Researcher: The target is a bacterial YcfA-like protein, with this sequence: MGRLSNISGKQTVKIFEKFGYAVDHQTGSHIILWHESKPILSVPNHKELAPGLLRSLIRQAEITVDEFLGNK

The starting antibody Fv, numbered sequentially along each chain, is: VH: EVQLQQSGAELVKPGASVKLSCKASGYTSTKYIFYWVKQRPGQGPEWIGEIYTGSGVTKFNEKFKSKATLTVDKSSSTAYIQLSSLTSEDSAVYYCSSRLLVSIGGGLKLYWGQGTTLTVSS VL: DVVMTQTPKFLLVSAGDRVTITCKASQSVSRFVAWYQQKPGQSPKLLIYYVSTRYTGVPDRFTGSGYGTDFTFTISAVQAEDLAVYFCQQYLGLPRTFGGGTKLEIK

The predicted pose of the binder on its target:
């Protein structure tokens, strides 16, 4: 079981909010996140995100996997 | 319903400064973003920059960073753009737009002001 | 800056015609593209965002598609009230940038 398995879209949003992201809006199944200095993110509102996608979002957010997981 | 009301047309001389306003009504939150757009006749809009009402943090198009100053007055829900050292190249319609940061499940909420015509003439 | 190259610059069509407008971004903007309508003397009006999502109240004859660098906006059956200039916009990168516009006229 990988380090980034069993993490939902909503959990991912809550974690990114701890890094200063805010929900901008939702379009279809995607939650759009805004940050005052970091890139915009698109997070699927699914029960579980693919680990590869989550890794990509974490990289776009300019944080580490350890920082992300430390804020679960 | 949210409305954005911009200040009236301005006729100014080169070298002057001007401050344009954009008043929002109908918002129930302090989590929204104002942004400003310049549009000269026959041209596409140019994004000048934006300001987040929650923190006052701005993002700018580098082209306008020395030309424009963005501020917001939270108590009146009014955004301002001050344009300095005006030249004829600054003659344009200036639009404000505002985007509400909504919760999960909320769709995009985006609003536009009616525009303010700025004419810089000697 | 991400350059949005919009084509064509001008279209003259008949009511009921299908209109296609394209934008090409100089680097990938993923799905962060919007399309605006601007009627004479009016402010821009958002039609499409996130590539293909219609803004509230926008008729379904307006559609968008694309990903990355290549984007298409379509009006399936043009109506007289669609006379306007249309702009694409990317909002992934800073500064946000617009296409040069497409002026749509109807015979």
């Amino acid at each position: 079981m990988g380090r980034l398995s069993n993490i939902s879209g909503k959990q991912t949003v809550k974690i990114f909010e701890k890094f200063g992201y805010a929900v901008d809006h939702q379009t279809g199944s995607h939650i759009i996140l805004w940050h005052e200095s970091k890139p915009i993110l698109s997070v699927p509102n699914h029960k579980e995100l693919a680990p590869g996608l989550l890794r990509s979002l974490i990289r776009q957010a300019e944080i580490t996997v350890d920082e992300f997981l430390g804020n679960k | 319903e949210v409305q954005l009301q911009q200040s009236g047309a301005e006729l100014v001389k080169p070298g002057a400064s001007v401050k344009l306003s954009c008043k929002a009504s109908g918002y129930t939150s302090t989590k929204y973003i104002f942004y400003w757009v310049k549009q000269r006749p026959g041209q596409g809009p140019e994004w000048i920059g934006e300001i987040y009402t929650g923190s006052g943090v701005t993002k700018f198009n580098e082209k306008f960073k020395s030309k424009a100053t963005l501020t917001v007055d939270k108590s009146s829900s009014t955004a301002y753009i001050q344009l300095s050292s005006l030249t004829s190249e600054d003659s344009a319609v200036y639009y404000c737009s505002s985007r509400l940061l909504v919760s999960i499940g909320g769709g995009l909420k985006l609003y536009w002001g009616q525009g303010t015509t700025l004419t810089v003439s000697s | 800056d991400v350059v949005m190259t919009q084509t064509p610059k001008f279209l003259l069509v008949s009511a009921g015609d299908r209109v296609t407008i394209t934008c090409k971004a100089s680097q990938s903007v993923s799905r962060f593209v919007a399309w605006y309508q601007q009627k004479p003397g009016q402010s821009p009006k958002l039609l499409i965002y996130y590539v293909s999502t219609r803004y509230t109240g926008v008729p379904d004859r307006f559609t968008g598609s694309g990903y990355g660098t290549d984007f298409t906006f379509t009006i399936s059956a043009v109506q007289a009230e669609d006379l306007a200039v249309y702009f694409c916009q990317q909002y992934l990168g800073l500064p946000r940038t617009f296409g040069g516009g497409t002026k749509l006229e109807i015979k």

Modeller: All the structures and binding effects here are computed predictions, and none is a measurement.

Researcher: Is a variant with heavy-chain R to Y at position 99 and light-chain Y to R at position 49 better, worse or the same as the starting baseline?

Modeller: Far worse, by prediction. Heavy-chain R99, in CDR-H3, forms a salt bridge with target D24, which neutral tyrosine cannot replace. Light-chain Y49, in the framework, only grazes target H25 and T27. The variant has no reliable placement, so its contacts are unknown.

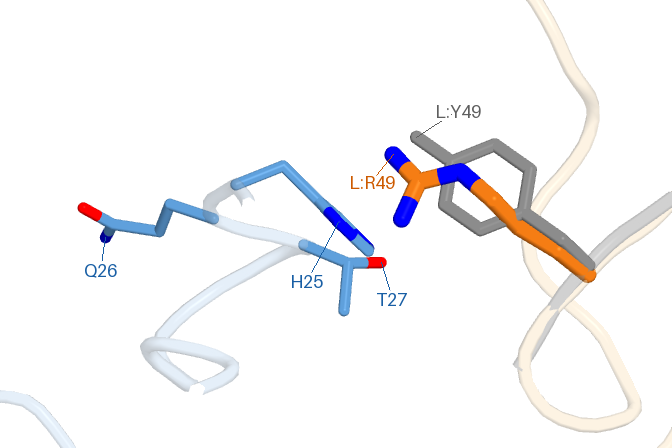
Light-chain Y to R at position 49, overlaid on the earlier pose near target H25, Q26 and T27, with the old side chain gray, the new orange and target residues blue. Here and below, any dashes link polar atoms that lie close in one sampled model; the text counts only contacts that most of the models share.

Researcher: With heavy-chain Y to K at position 52, R to Y at 99 and L to I at 108, would binding suffer?

Modeller: Yes, predicted binding suffers badly. Heavy-chain Y52 rests against target W34, and heavy-chain L108 against target H25. Both are altered and the salt bridge is removed again. No dependable pose emerges, and the blame cannot be divided.

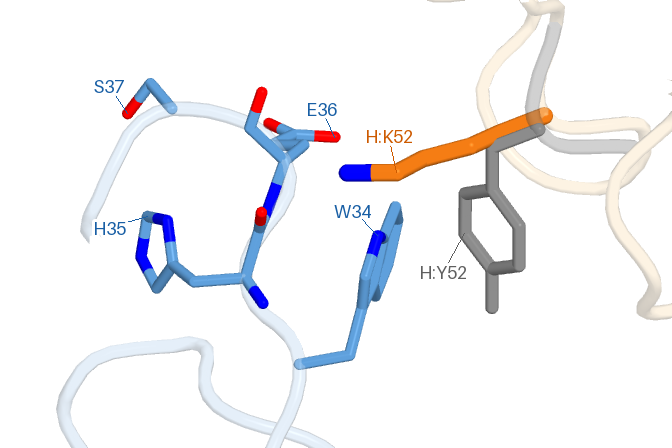
Heavy-chain Y to K at position 52, overlaid on the earlier pose near target W34, H35, E36 and S37.

Researcher: Would heavy-chain V to A at position 57 and K to Q at 109, with light-chain Y to W at 91, be expected to raise or lower binding?

Modeller: Raise it, most likely, and this becomes the baseline. In CDR-L3, light-chain W91 keeps tyrosine's contact with target I40 and also reaches target H25. Heavy-chain A57 still touches target E36, while position 109 has no steady contact either way. The larger ring may cover more surface, but its contribution isn't isolated.

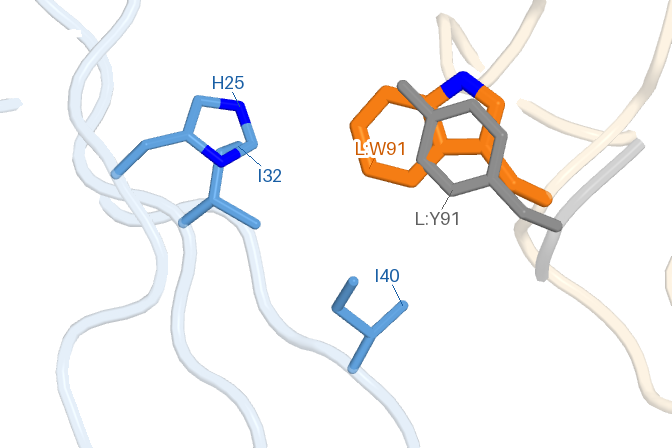
Light-chain Y to W at position 91, with target H25, I32 and I40.

Researcher: What's the outcome of heavy-chain L to I at position 108 with light-chain Y to L at 50?

Modeller: A large predicted reduction, with no trustworthy pose. Light-chain Y50, in CDR-L2, lies against target T27, H30, I32 and S42 and hydrogen-bonds to S42. Leucine lacks both ring and hydroxyl, though isoleucine may also fit target H25 poorly.

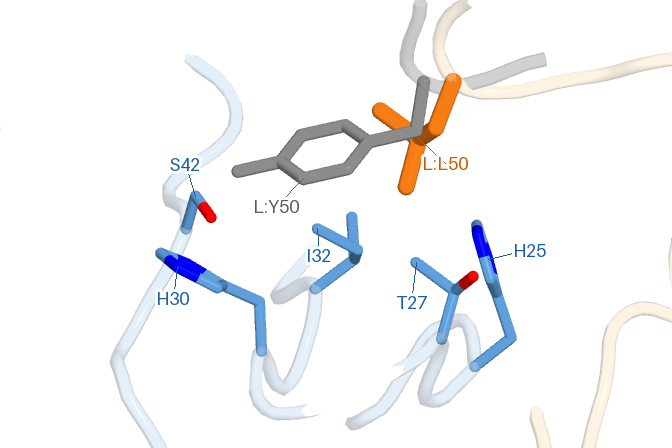
Light-chain Y to L at position 50, with target H25, T27, H30, I32 and S42.

Researcher: True or false: heavy-chain G to Y at position 107 with L to D at 108 would outperform the baseline.

Modeller: False, it is predicted to underperform badly, and its placement is uncertain. Heavy-chain G107 only brushes target H25 and Q26. Tyrosine may crowd the loop there, while aspartate puts a charge where leucine gives target H25 a nonpolar partner.

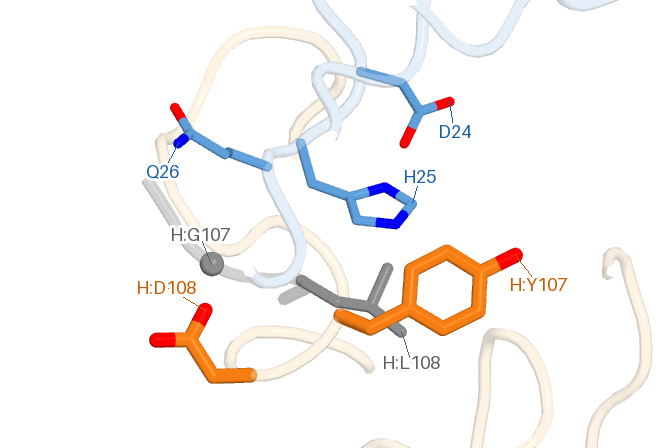
Heavy-chain G to Y at position 107 and L to D at 108, overlaid on the earlier pose near target D24, H25 and Q26.

Researcher: Is heavy-chain L to R at position 100, S to M at 103 and G to A at 105 better, worse or the same?

Modeller: Much worse, as modelled, with no clear pose. Heavy-chain L100 and S103 only skim target D24 and V23 respectively, but the G105 backbone hydrogen-bonds to target Q26. Together the changes may distort CDR-H3 where it follows this target strand.

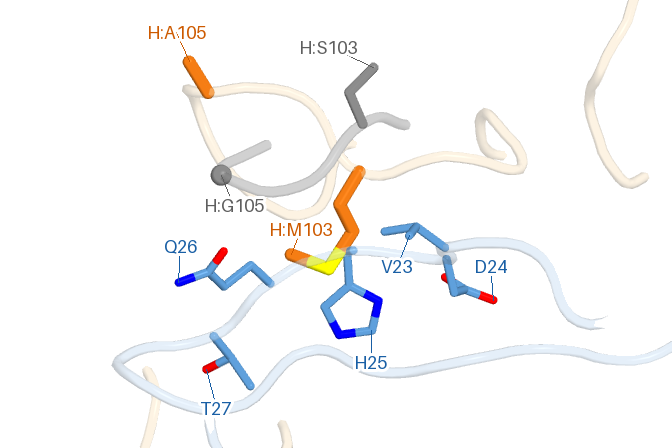
Heavy-chain S to M at position 103 and G to A at 105, overlaid on the earlier pose near target V23 through T27.

Researcher: With only light-chain Y to Q at position 50, would binding suffer?

Modeller: Yes, it is expected to. Glutamine still touches target T27 and I32 but loses H30 and S42, including the hydrogen bond. Heavy-chain V102 gains a backbone bond to target V23, and light-chain Y49 settles against target H25, without making up the loss. Polarity alone apparently cannot replace tyrosine's reach and flat ring.

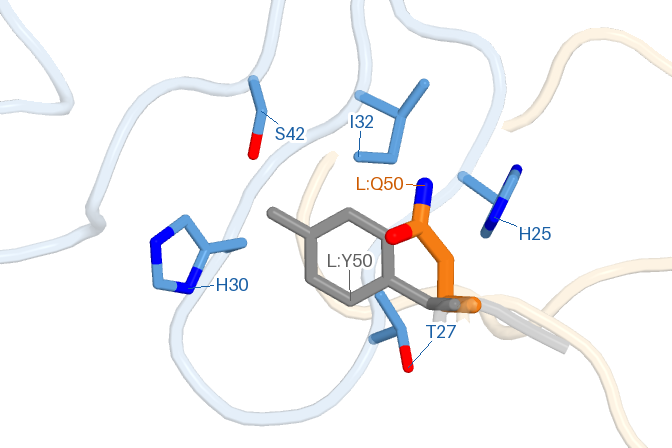
Light-chain Y to Q at position 50, with target H25, T27, H30, I32 and S42.

Researcher: Would heavy-chain A to Q at position 57 with G to D at 105 raise or lower binding?

Modeller: Lower it, the predictions say. Heavy-chain Q57 keeps the contact with target E36, but D105 loses the backbone bond to target Q26 and hardly meets it. Glycine may allow a backbone shape that other residues resist, though neither change is tested alone.

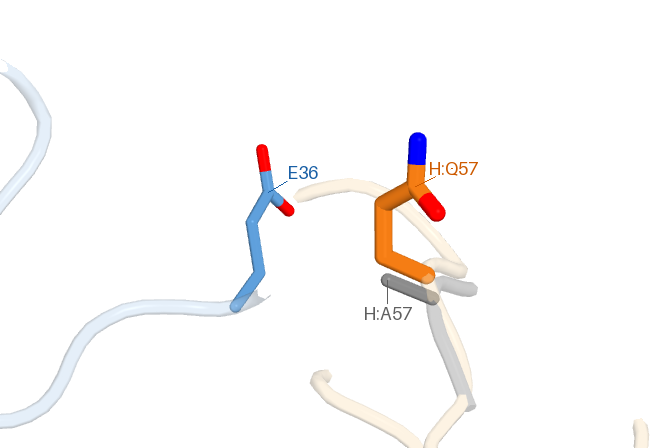
Heavy-chain A to Q at position 57, with target E36.

Researcher: What's the outcome of light-chain F to L at position 32?

Modeller: A steep predicted drop. This CDR-L1 position still touches target I40, but light-chain W91 no longer does. Phenylalanine's ring may brace the tryptophan against that hydrophobic spot in a way leucine cannot.

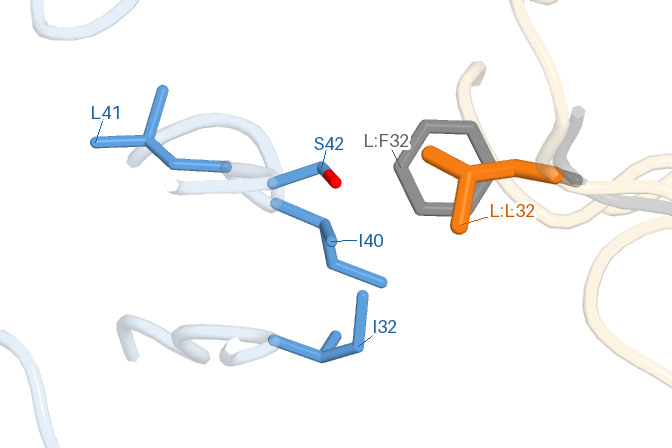
Light-chain F to L at position 32, with target I32, I40, L41 and S42.

Researcher: True or false: light-chain Y to S at position 49 with S to D at 52 would outperform the baseline.

Modeller: True, it is predicted to, and both changes carry forward. Light-chain S49 gives up tyrosine's contact with target T27, and position 52 has no steady contact before or after. Elsewhere, heavy-chain I104 gains contact with target K10. The local contacts don't explain the improvement.

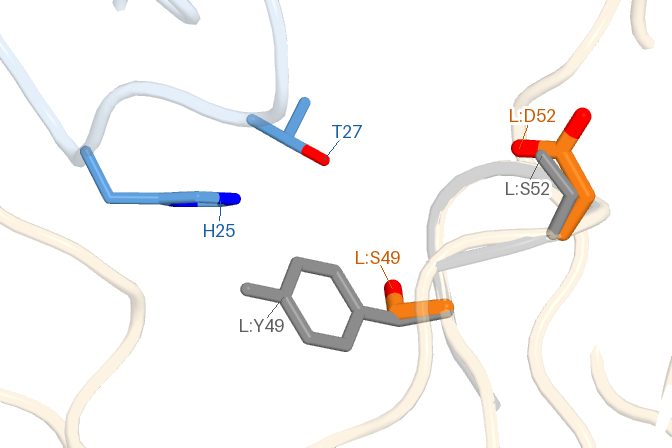
Light-chain Y to S at position 49 and S to D at 52, with target H25 and T27.

Researcher: Is heavy-chain Y to R at position 52, R to G at 99 and I to F at 104 better, worse or the same?

Modeller: Far worse in the predictions, with no credible placement. Target W34 loses an aromatic partner and target D24 its salt bridge. Heavy-chain I104 nestles against target K10, V13 and I31, where phenylalanine may be too bulky. Any of these could contribute.

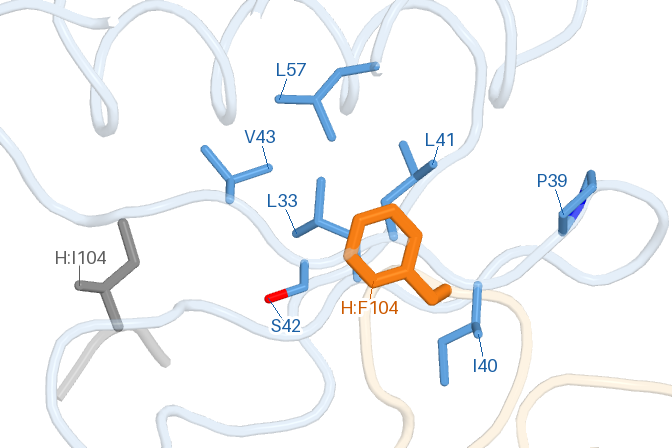
Heavy-chain I to F at position 104, overlaid on the earlier pose with target L33, P39 through V43, and L57.

Researcher: With heavy-chain G to A at position 105 and light-chain Y to E at 50, would binding suffer?

Modeller: Yes, severely, as computed. Heavy-chain A105 loses the backbone bond to target Q26, as aspartate does. Light-chain E50 hydrogen-bonds to target T27 but abandons H30, I32 and S42. Although light-chain R31 picks up target H30, hydrogen bonds vanish between heavy-chain E50 and target W34 and between light-chain T53 and target T27. Heavy-chain I104 also leaves target K10.

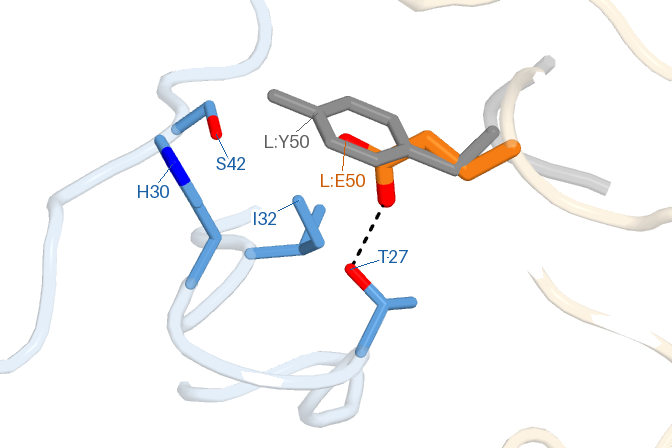
Light-chain Y to E at position 50, with target T27, H30, I32 and S42.

Researcher: Would heavy-chain Y to I at position 52, R to Y at 99 and G to F at 107 raise or lower binding?

Modeller: Lower it sharply, by prediction, leaving the pose unresolved. The ring beside target W34 goes, as does the charge opposite target D24, and bulk arrives near target H25 and Q26. Every variant lacking heavy-chain R99 fares this way, suggesting the salt bridge matters, though all carry other changes.

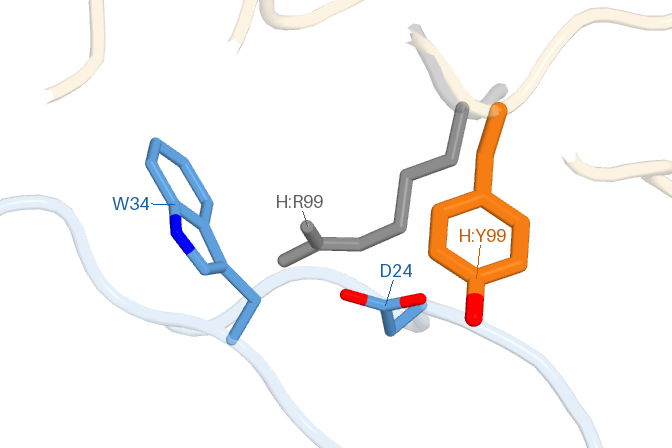
Heavy-chain R to Y at position 99, overlaid on the earlier pose near target D24 and W34.

Researcher: What's the outcome of heavy-chain G to E at position 106?

Modeller: A predicted improvement, making it the baseline. The backbone-to-backbone hydrogen bond with target Q26 survives, and heavy-chain I104 gains contact with target V23. The glutamate side chain finds no target partner, so it may help indirectly, perhaps by steadying the loop.

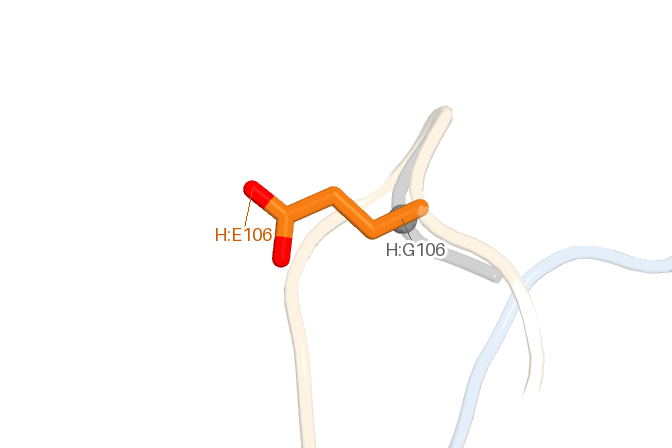
Heavy-chain G to E at position 106, with no target residue close enough to be drawn.

Researcher: True or false: heavy-chain I to L at position 33 and T to A at 53, with light-chain W to R at 91, would outperform the baseline.

Modeller: False, it is expected to fall far short. The pose shifts, and light-chain R91 trades tryptophan's contacts with target I32 and I40 for a salt bridge to target E36. Heavy-chain L33 and E50 lose target W34, heavy-chain I104 loses target K10, and position 53 still has no steady contact. The new charge pair apparently cannot repay the lost packing.

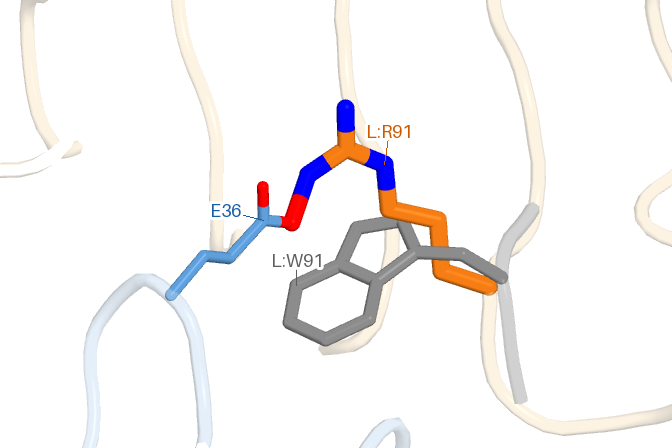
Light-chain W to R at position 91 beside target E36, with the old binder overlaid on the new pose.

Researcher: Is heavy-chain K to H at position 59 with light-chain Y to H at 50 better, worse or the same?

Modeller: Predicted to be much worse, and in a different pose. Heavy-chain K59 hydrogen-bonds to the target H35 backbone and touches target E36, whereas H59 bonds to target E17 and meets A22. Light-chain H50 keeps none of tyrosine's contacts. The shorter side chains may be unable to hold the original arrangement.

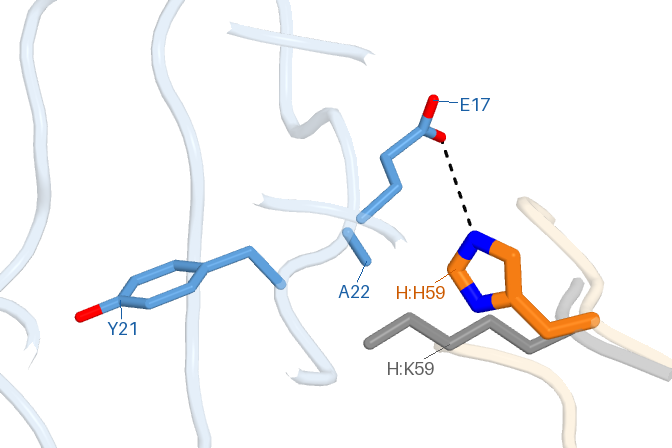
Heavy-chain K to H at position 59 near target E17, Y21 and A22, with the old binder overlaid on the new pose.

Researcher: With light-chain W to R at position 91 alone, would binding suffer?

Modeller: Yes, predicted binding falls greatly, and no convincing pose remains. This change is therefore damaging by itself, probably because charged arginine is a poor substitute for an aromatic ring against hydrophobic target I32 and I40.

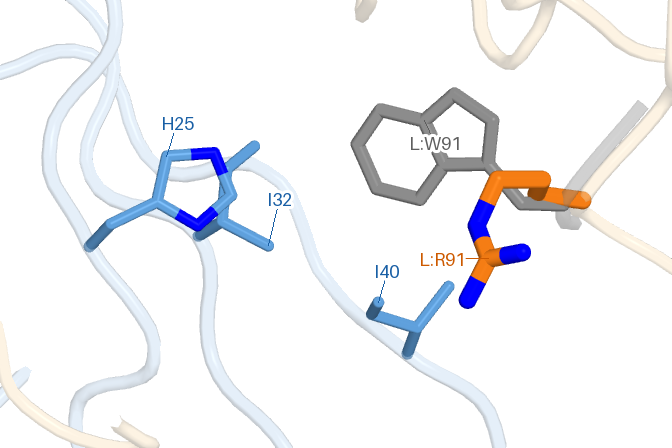
Light-chain W to R at position 91, overlaid on the earlier pose near target H25, I32 and I40.

Researcher: Which design is best overall?

Modeller: The one with heavy-chain A57, E106 and Q109 and light-chain S49, D52 and W91. It is predicted to bind far better than the start, with a confidently modelled interface. Its sequence is: VH: EVQLQQSGAELVKPGASVKLSCKASGYTSTKYIFYWVKQRPGQGPEWIGEIYTGSGATKFNEKFKSKATLTVDKSSSTAYIQLSSLTSEDSAVYYCSSRLLVSIGEGLQLYWGQGTTLTVSS VL: DVVMTQTPKFLLVSAGDRVTITCKASQSVSRFVAWYQQKPGQSPKLLISYVDTRYTGVPDRFTGSGYGTDFTFTISAVQAEDLAVYFCQQWLGLPRTFGGGTKLEIK

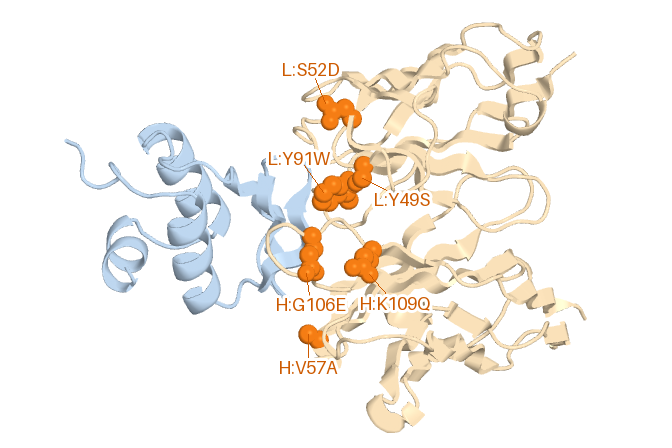
The final complex, with the target pale blue, the binder pale orange and side chains that differ from the start as orange spheres.

Researcher: What does this target want from a binder?

Modeller: The predictions favor light-chain aromatics over target I32, I40 and S42: phenylalanine at 32, tryptophan at 91, and tyrosine at 50 with its hydroxyl bonded to S42. Single changes support each of these positions.

They also favor a CDR-H3 that hydrogen-bonds along target D24 to Q26 through the backbone of heavy-chain V102, G105 and E106. Positive heavy-chain R99 pairs with target D24, and nonpolar heavy-chain I104 and L108 cover target V23, I31 and H25. Heavy-chain I33, Y52 and L101 surround target W34, while K59 reaches target H35 and E36. Among these heavy-chain positions, only 106 is tested alone.

The predictions argue against smaller or charged replacements for those light-chain rings and, less firmly, against losing heavy-chain R99 or adding side chains at heavy-chain 105 and 107.